The target is a DNA-binding MarR family transcriptional regulator from Actinomycetes.

Target sequence: MADAARLGELLMAASRLFSQRGTAAFGEHGLSPARVRLLTTVGSAPRLKMAEAASAMGVTARAVTPLVDALESEGLLTRHPDPADRRATRLDLTPAGTEALVTIEQLQSSVSAQIFSTLSTSEQAELERLLAKFVSSKA

Starting binder sequence: SKEILKKALDIFIDEYEKTGNIHEAAEKALEYLTDAENEVKDQKAKSAILLMRIAIKNGVLSGHSYERIKERMEERVKNA

All structures and effects on binding are predicted by computer, not measured.

## Step 1: L51I/A55Q/K57E

In the starting binder, the first parent, L51 rests against target G43, A55 meets target S44, and K57 forms a salt bridge with target E105. The variant ranks far worse and is dropped. No reliable complex is predicted. Glutamate at 57 would repel the former partner, and glutamine may crowd a site suited to alanine.

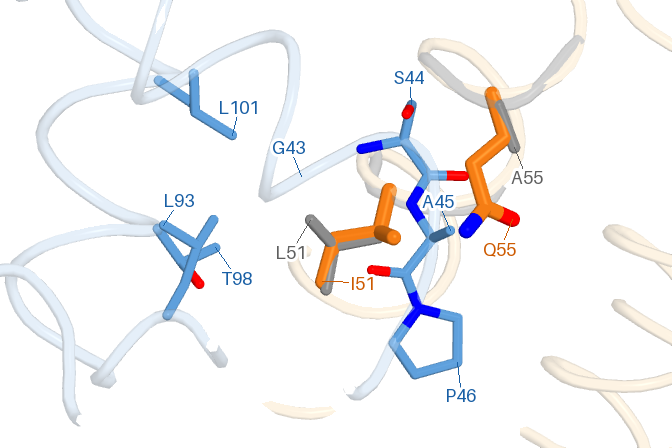
L51I/A55Q overlaid on the parent's pose near target G43, S44 and L101, with old side chains gray, new ones orange and target residues blue. Dashes in these pictures mark polar contacts in a single prediction; the discussion ignores those that don't recur across predictions.

## Step 2: L51Q/E75M

Binder L51 contacts target G43, and E75 lies against target P46. Swapping both is expected to reduce affinity, so the parent stays. The variant's placement is uncertain, but a polar amide may be a poor substitute for leucine near the target's leucines.

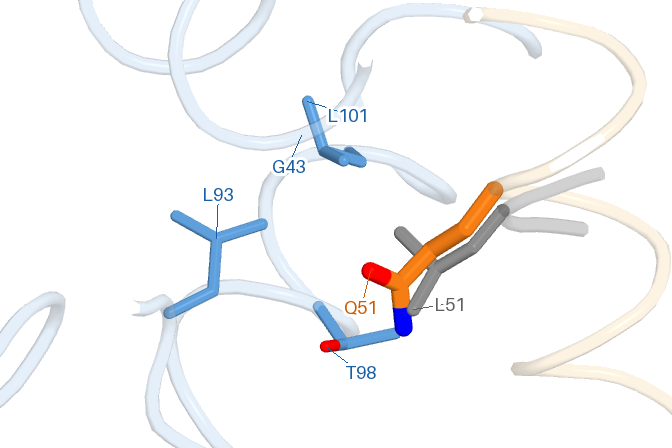
L51Q with target G43, L93, T98 and L101.

## Step 3: L50H/R72T/E75R

Binder L50 sits against target L101 and V102, while R72 and E75 touch target A45 and P46, respectively. The result ranks far below the parent and is discarded. With no dependable docking, one can only infer that histidine fits the nonpolar patch poorly, or that the helix 4 swaps weaken its hold on the target loop.

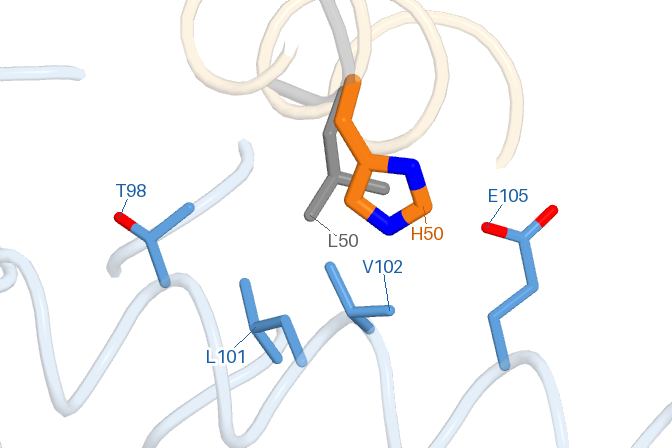
L50H with target T98, L101, V102 and E105.

## Step 4: S47K/N58F/R76Y

Binder S47 grazes target T98, and N58 touches target S44. R76 hydrogen-bonds to the backbone of target G43 and lies over A45 and P46. This combination ranks better and becomes the parent.

K47 now runs along target T98 and E99, forming a salt bridge with the latter. F58 covers target T41 as well as S44, and Y76 keeps the arginine's contacts. Binder R72 gains a salt bridge to target E52, while L51 and I54 loosen from target G43 and S44. New charge pairs and broader aromatic packing probably help, though no single swap can be credited.

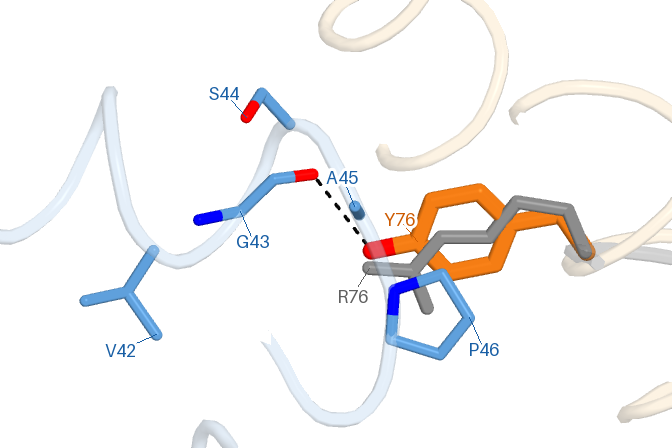
R76Y with target G43, S44, A45 and P46.

## Step 5: L50R/Y76W

Binder L50 contacts target L101 and V102, and Y76 bonds to the target G43 backbone beside A45 and P46. The pair is expected to reduce affinity and is not kept. R50 retains only target V102, and the hydrogen bond from W76 goes to the target S44 backbone instead. Binder H23 and K47 also lose packing against target A132 and E99, suggesting that the larger side chains disturb the wider fit.

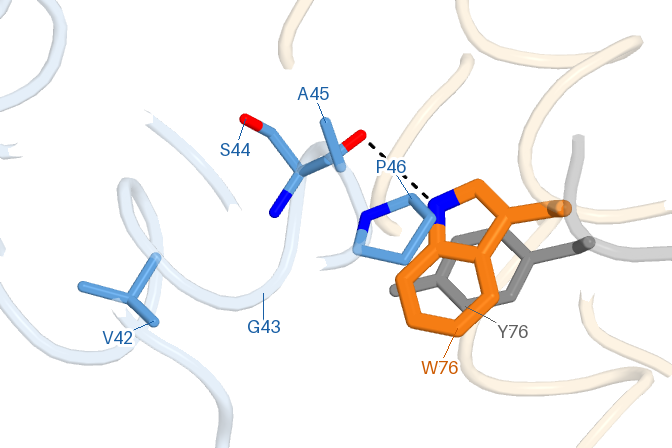
Y76W with target G43, S44, A45 and P46.

## Step 6: K47D/G63D/R72Y/Y76F

Binder K47 and R72 pair with target E99 and E52, G63 brushes target A139, and Y76 bonds to the target G43 backbone. A large drop in affinity is predicted, and the parent stands. The binding mode is unresolved. The swaps remove two salt-bridge partners and the tyrosine hydroxyl, and put an acid near target E99, any of which could be costly.

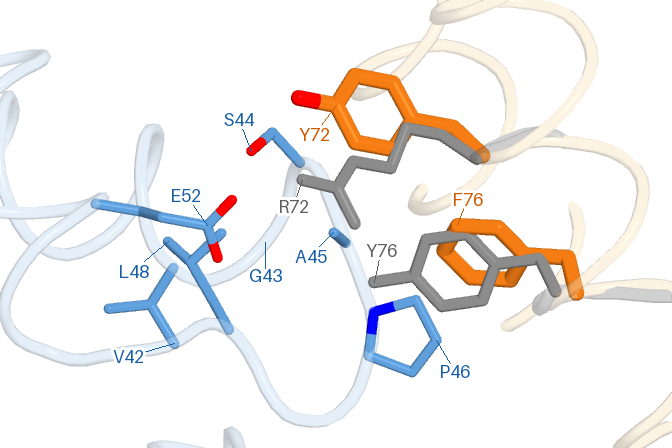
Y76F/R72Y overlaid on the parent's pose near target G43, P46 and E52.

## Step 7: R53I/F58L

Binder R53 forms a salt bridge with target E105, and F58 covers target T41 and S44. The double swap ranks much worse and is set aside. No convincing complex emerges, plausibly because isoleucine cannot pair with an acid and leucine offers less surface than a ring.

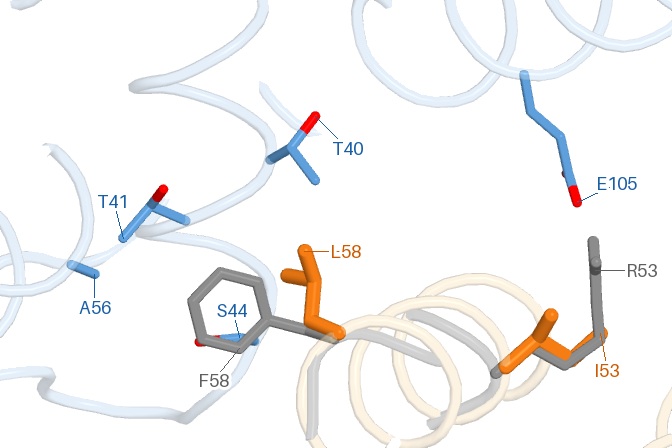
F58L/R53I overlaid on the parent's pose near target T41, S44 and E105.

## Step 8: L51A/A55R/L61V

Binder L51 lightly touches target G43, L93 and L101, A55 sits against target S44, and L61 skims target V135. Against the parent, which is retained, this variant ranks far worse. It cannot be placed with confidence. Arginine may be too large for position 55, while alanine at 51 could leave a gap.

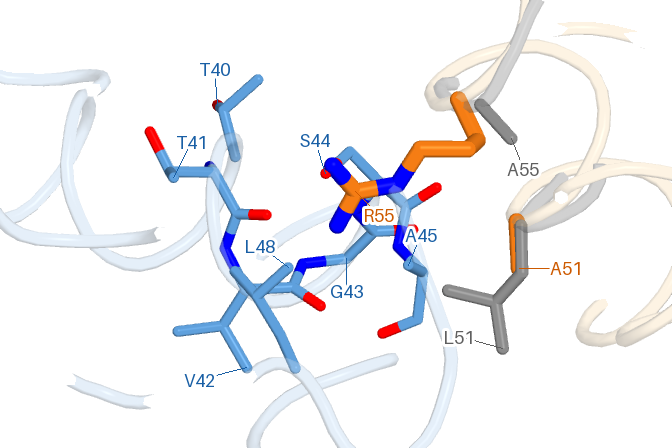
A55R/L51A overlaid on the parent's pose near target G43, S44 and A45.

## Step 9: L51Q/V60L

Both binder residues make only glancing contacts, L51 with target G43, L93 and L101, and V60 with target V135. The variant ranks worse and is dropped. Its pose is uncertain, and such light contacts explain little, though this second setback involving L51Q suggests that leucine matters here.

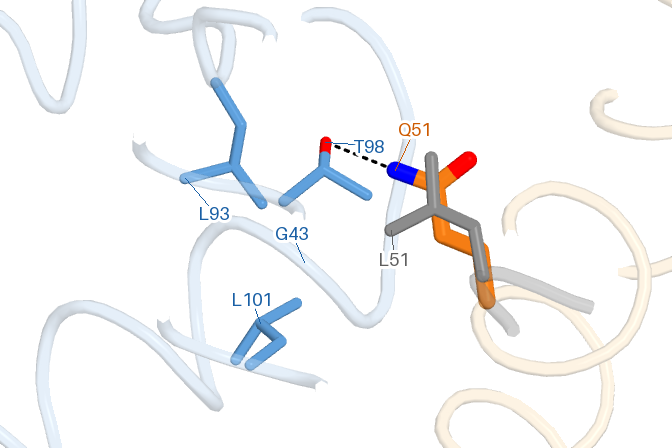
L51Q with target G43, L93, T98 and L101.

## Step 10: H23S/F58L

Binder H23 hydrogen-bonds to the backbone of target A132 and touches A132 and S136, while F58 lies over target T41 and S44. These swaps are expected to reduce affinity sharply and are not adopted. The complex is poorly defined, perhaps because two separate patches each lose a ring.

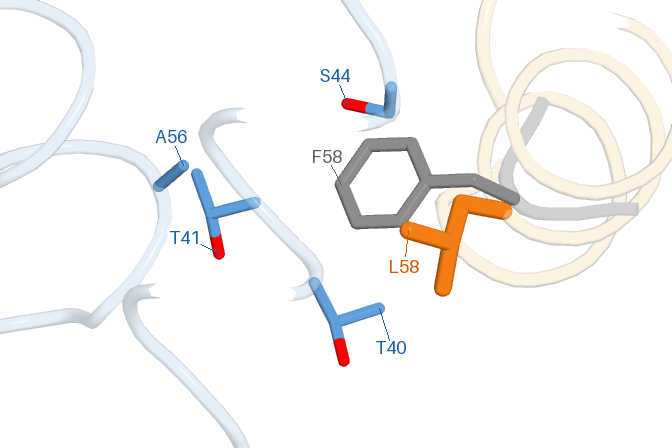
F58L with target T40, T41, S44 and A56.

## Step 11: F58M/E75Y

Binder F58 contacts target T41 and S44, and E75 contacts target P46. The variant ranks worse, leaving the parent in place. M58 trades target T41 for T40, and Y75 keeps target P46 while adding a hydrogen bond to target R47. Binder L50 and I54 gain contacts, but R72 loses its salt bridge to target E52 and H23 leaves target A132. Those losses may outweigh the gains.

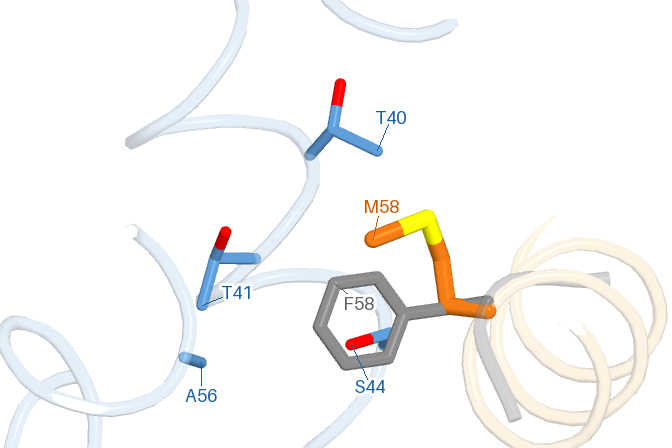
F58M with target T40, T41, S44 and A56.

## Step 12: N21D/N79E

Binder N21 has no stable target contact, whereas N79 touches target P46 and hydrogen-bonds to target R47. The pair is expected to enhance affinity and is carried forward. E79 keeps the proline contact and turns the hydrogen bond into a salt bridge. Since D21 still lacks a steady partner, that charge pair is the likelier cause, although the swaps are not tested separately.

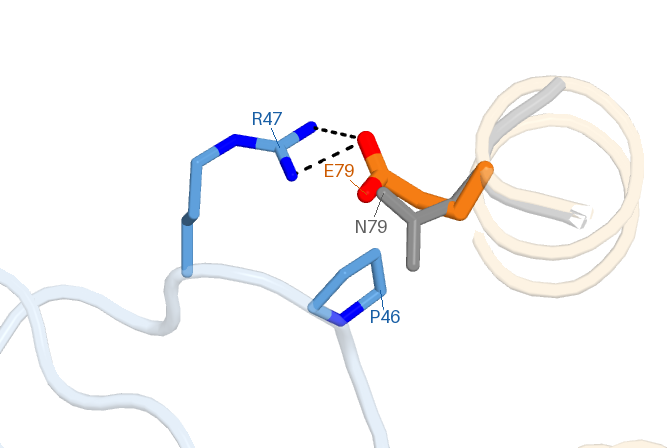
N79E with target P46 and R47.

## Step 13: E37F/D42S/L50A/I54T

Binder E37 lies near the like-charged target E105, and D42 has no lasting contact. L50 meets target L101, V102 and E105, and I54 meets target L101. The variant ranks better and takes over as parent.

F37 rests on target V102, which A50 only skims, and T54 reaches target T40 and G43 as well as L101. S42 remains without a partner. Binder H23, K47 and L51 gain contacts with target V135, P95 and T98, respectively. Removing a repulsion and trimming two side chains may together let the binder settle more closely.

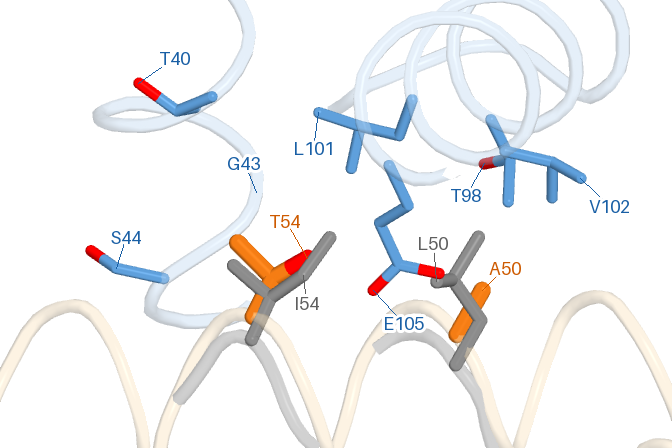
I54T/L50A with target T40, G43, L101, V102 and E105.

## Step 14: L51Q/F58N

Binder L51 now leans on target T98, and F58 on target T41 and S44. Predicted affinity falls steeply, so the parent is kept. No trustworthy pose is found, consistent with amides being unable to replace the nonpolar surface at these positions.

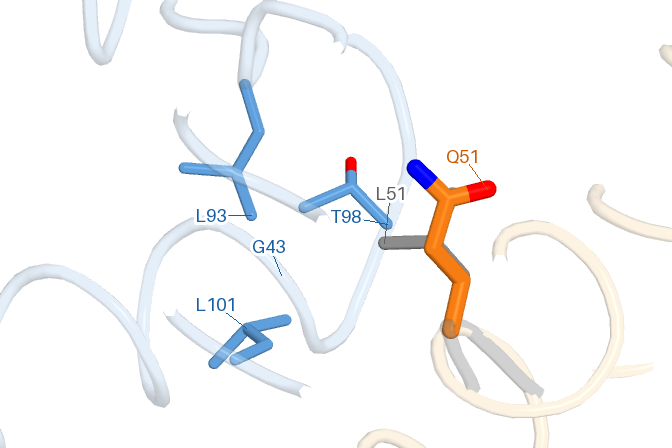
L51Q overlaid on the parent's pose near target G43, L93, T98 and L101.

## Step 15: A50V/L51Y/E75Y

Binder A50 grazes target V102 and E105, L51 contacts target T98, and E75 contacts target P46. This set ranks far worse and is rejected.

The binder shifts. V50 meets target T98 and L101, while Y51 touches target G43, A45, P46 and L93 and hydrogen-bonds to D92 and the L93 backbone. Y75 almost leaves target P46, and binder K47 loses target P95 and T98. Despite the new contacts, the added bulk appears to push the binder out of a better arrangement.

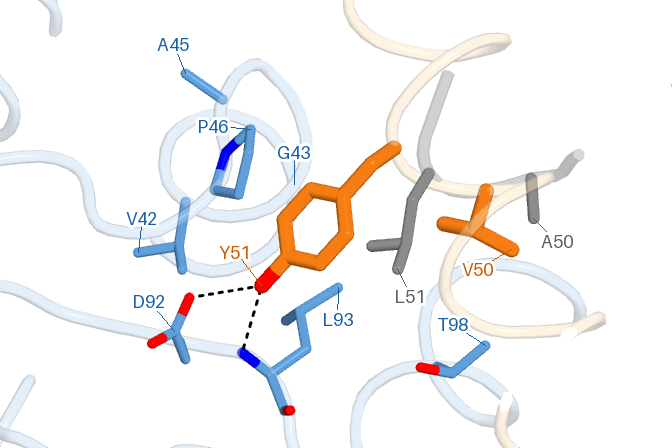
L51Y/A50V with target G43, P46, D92, L93 and T98.

## Step 16: A50R/L51E/F58L

Binder A50 is in faint contact with target V102 and E105, L51 touches target T98, and F58 spans target T41 and S44. The parent stays, as the variant ranks far worse. Its docking is unreliable, possibly because two charges enter a largely nonpolar region just as the ring at 58 is lost.

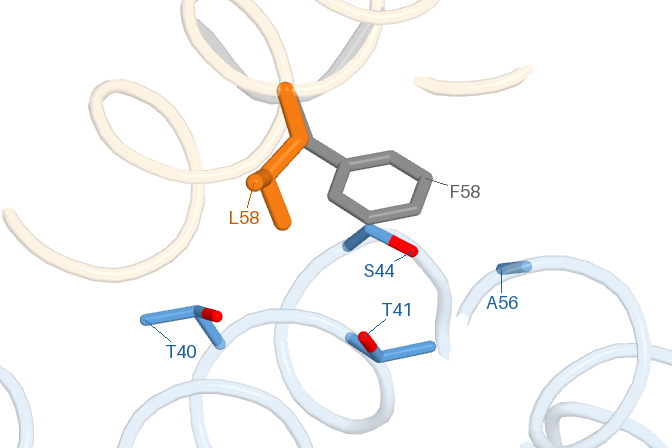
F58L overlaid on the parent's pose near target T40, T41 and S44.

## Step 17: D21E/A55I

In the current parent, D21 hydrogen-bonds to target S136 and A55 abuts target S44. The swaps are expected to reduce affinity greatly and are discarded. The prediction settles on no clear complex. Like glutamine and arginine before it, isoleucine may overfill position 55, though D21E could contribute.

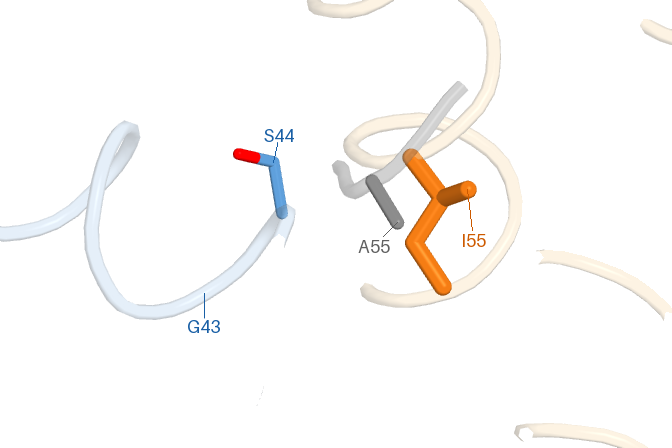
A55I with target G43 and S44.

## Step 18: D21N/H23K/K47N/K57R

Binder D21 bonds to target S136, and H23 touches target V135 and S136. K47 lies along target P95, T98 and E99, pairing with E99, and K57 pairs with target E105. The variant ranks about level with the parent, which is retained.

R57 preserves its salt bridge, but N21 loses its hydrogen bond, K23 only brushes target V135 and A139, and N47 keeps just target T98. The lost contacts may be dispensable, or arginine may compensate for them.

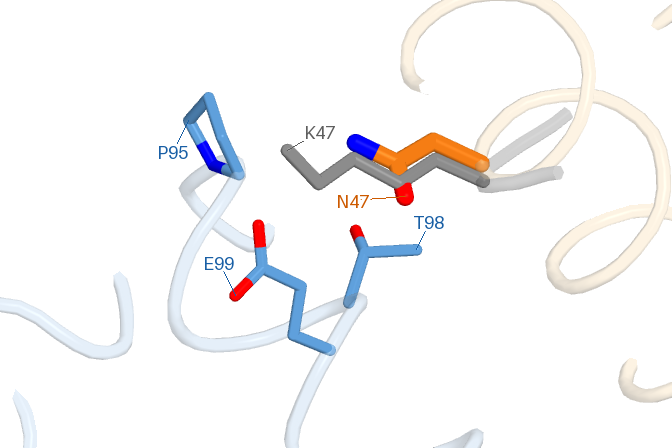
K47N with target P95, T98 and E99.

## Step 19: D21S/A50W/E79Q

Binder D21 bonds to target S136, A50 skims target V102 and E105, and E79 touches target P46 and pairs with target R47. The variant ranks far worse and is dropped. No credible pose results. Tryptophan probably crowds position 50, and glutamine cannot keep the salt bridge.

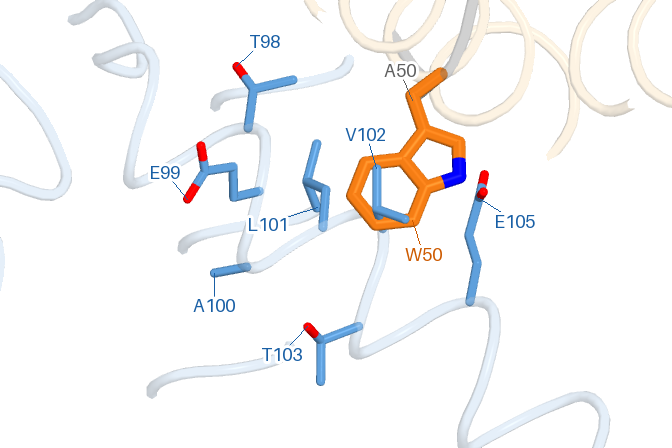
A50W overlaid on the parent's pose near target T98, L101, V102 and E105.

## Final design and what the predictions favor

The best design comes from step 13 and carries N21D/E37F/D42S/S47K/L50A/I54T/N58F/R76Y/N79E. It ranks far better than the starting binder, and its interface is predicted with confidence.

Final binder sequence: SKEILKKALDIFIDEYEKTGDIHEAAEKALEYLTDAFNEVKSQKAKKAIALMRTAIKFGVLSGHSYERIKERMEEYVKEA

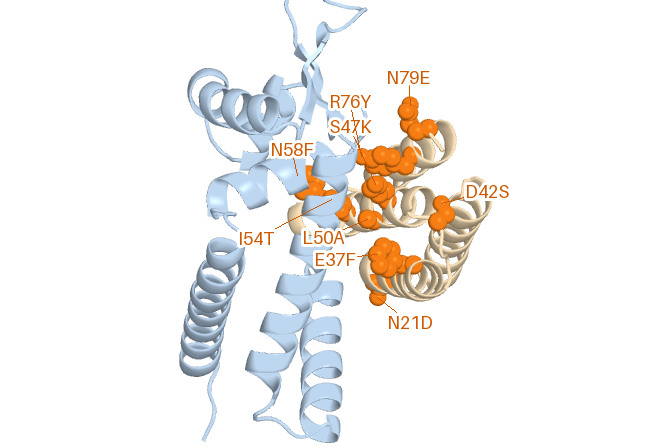
The final complex, with the target pale blue, the binder pale orange and side chains that differ from the start as orange spheres.

Because swaps always come in groups, preferences at single positions are inferences. The predictions favor a close fit of binder helix 3 against target T40–S44 and T98–V102, with small residues at 50 and 55, threonine at 54, leucine at 51 and phenylalanine at 58. Every variant that replaces L51, A55 or F58 ranks worse. Binder Y76 suits the backbone of target G43 and the neighboring A45–P46 loop, E75 lies against that proline, and F37 covers target V102.

Around this core, the predictions favor complementary charges: binder R53 and a basic residue at 57 facing target E105, R72 facing target E52, and E79 facing target R47. Binder D21, H23 and K47 add contacts but seem more replaceable. The changes to avoid are bulk at binder positions 50 and 55, polar or aromatic residues at 51, loss of the ring at 58, and acids facing target E99 or E105.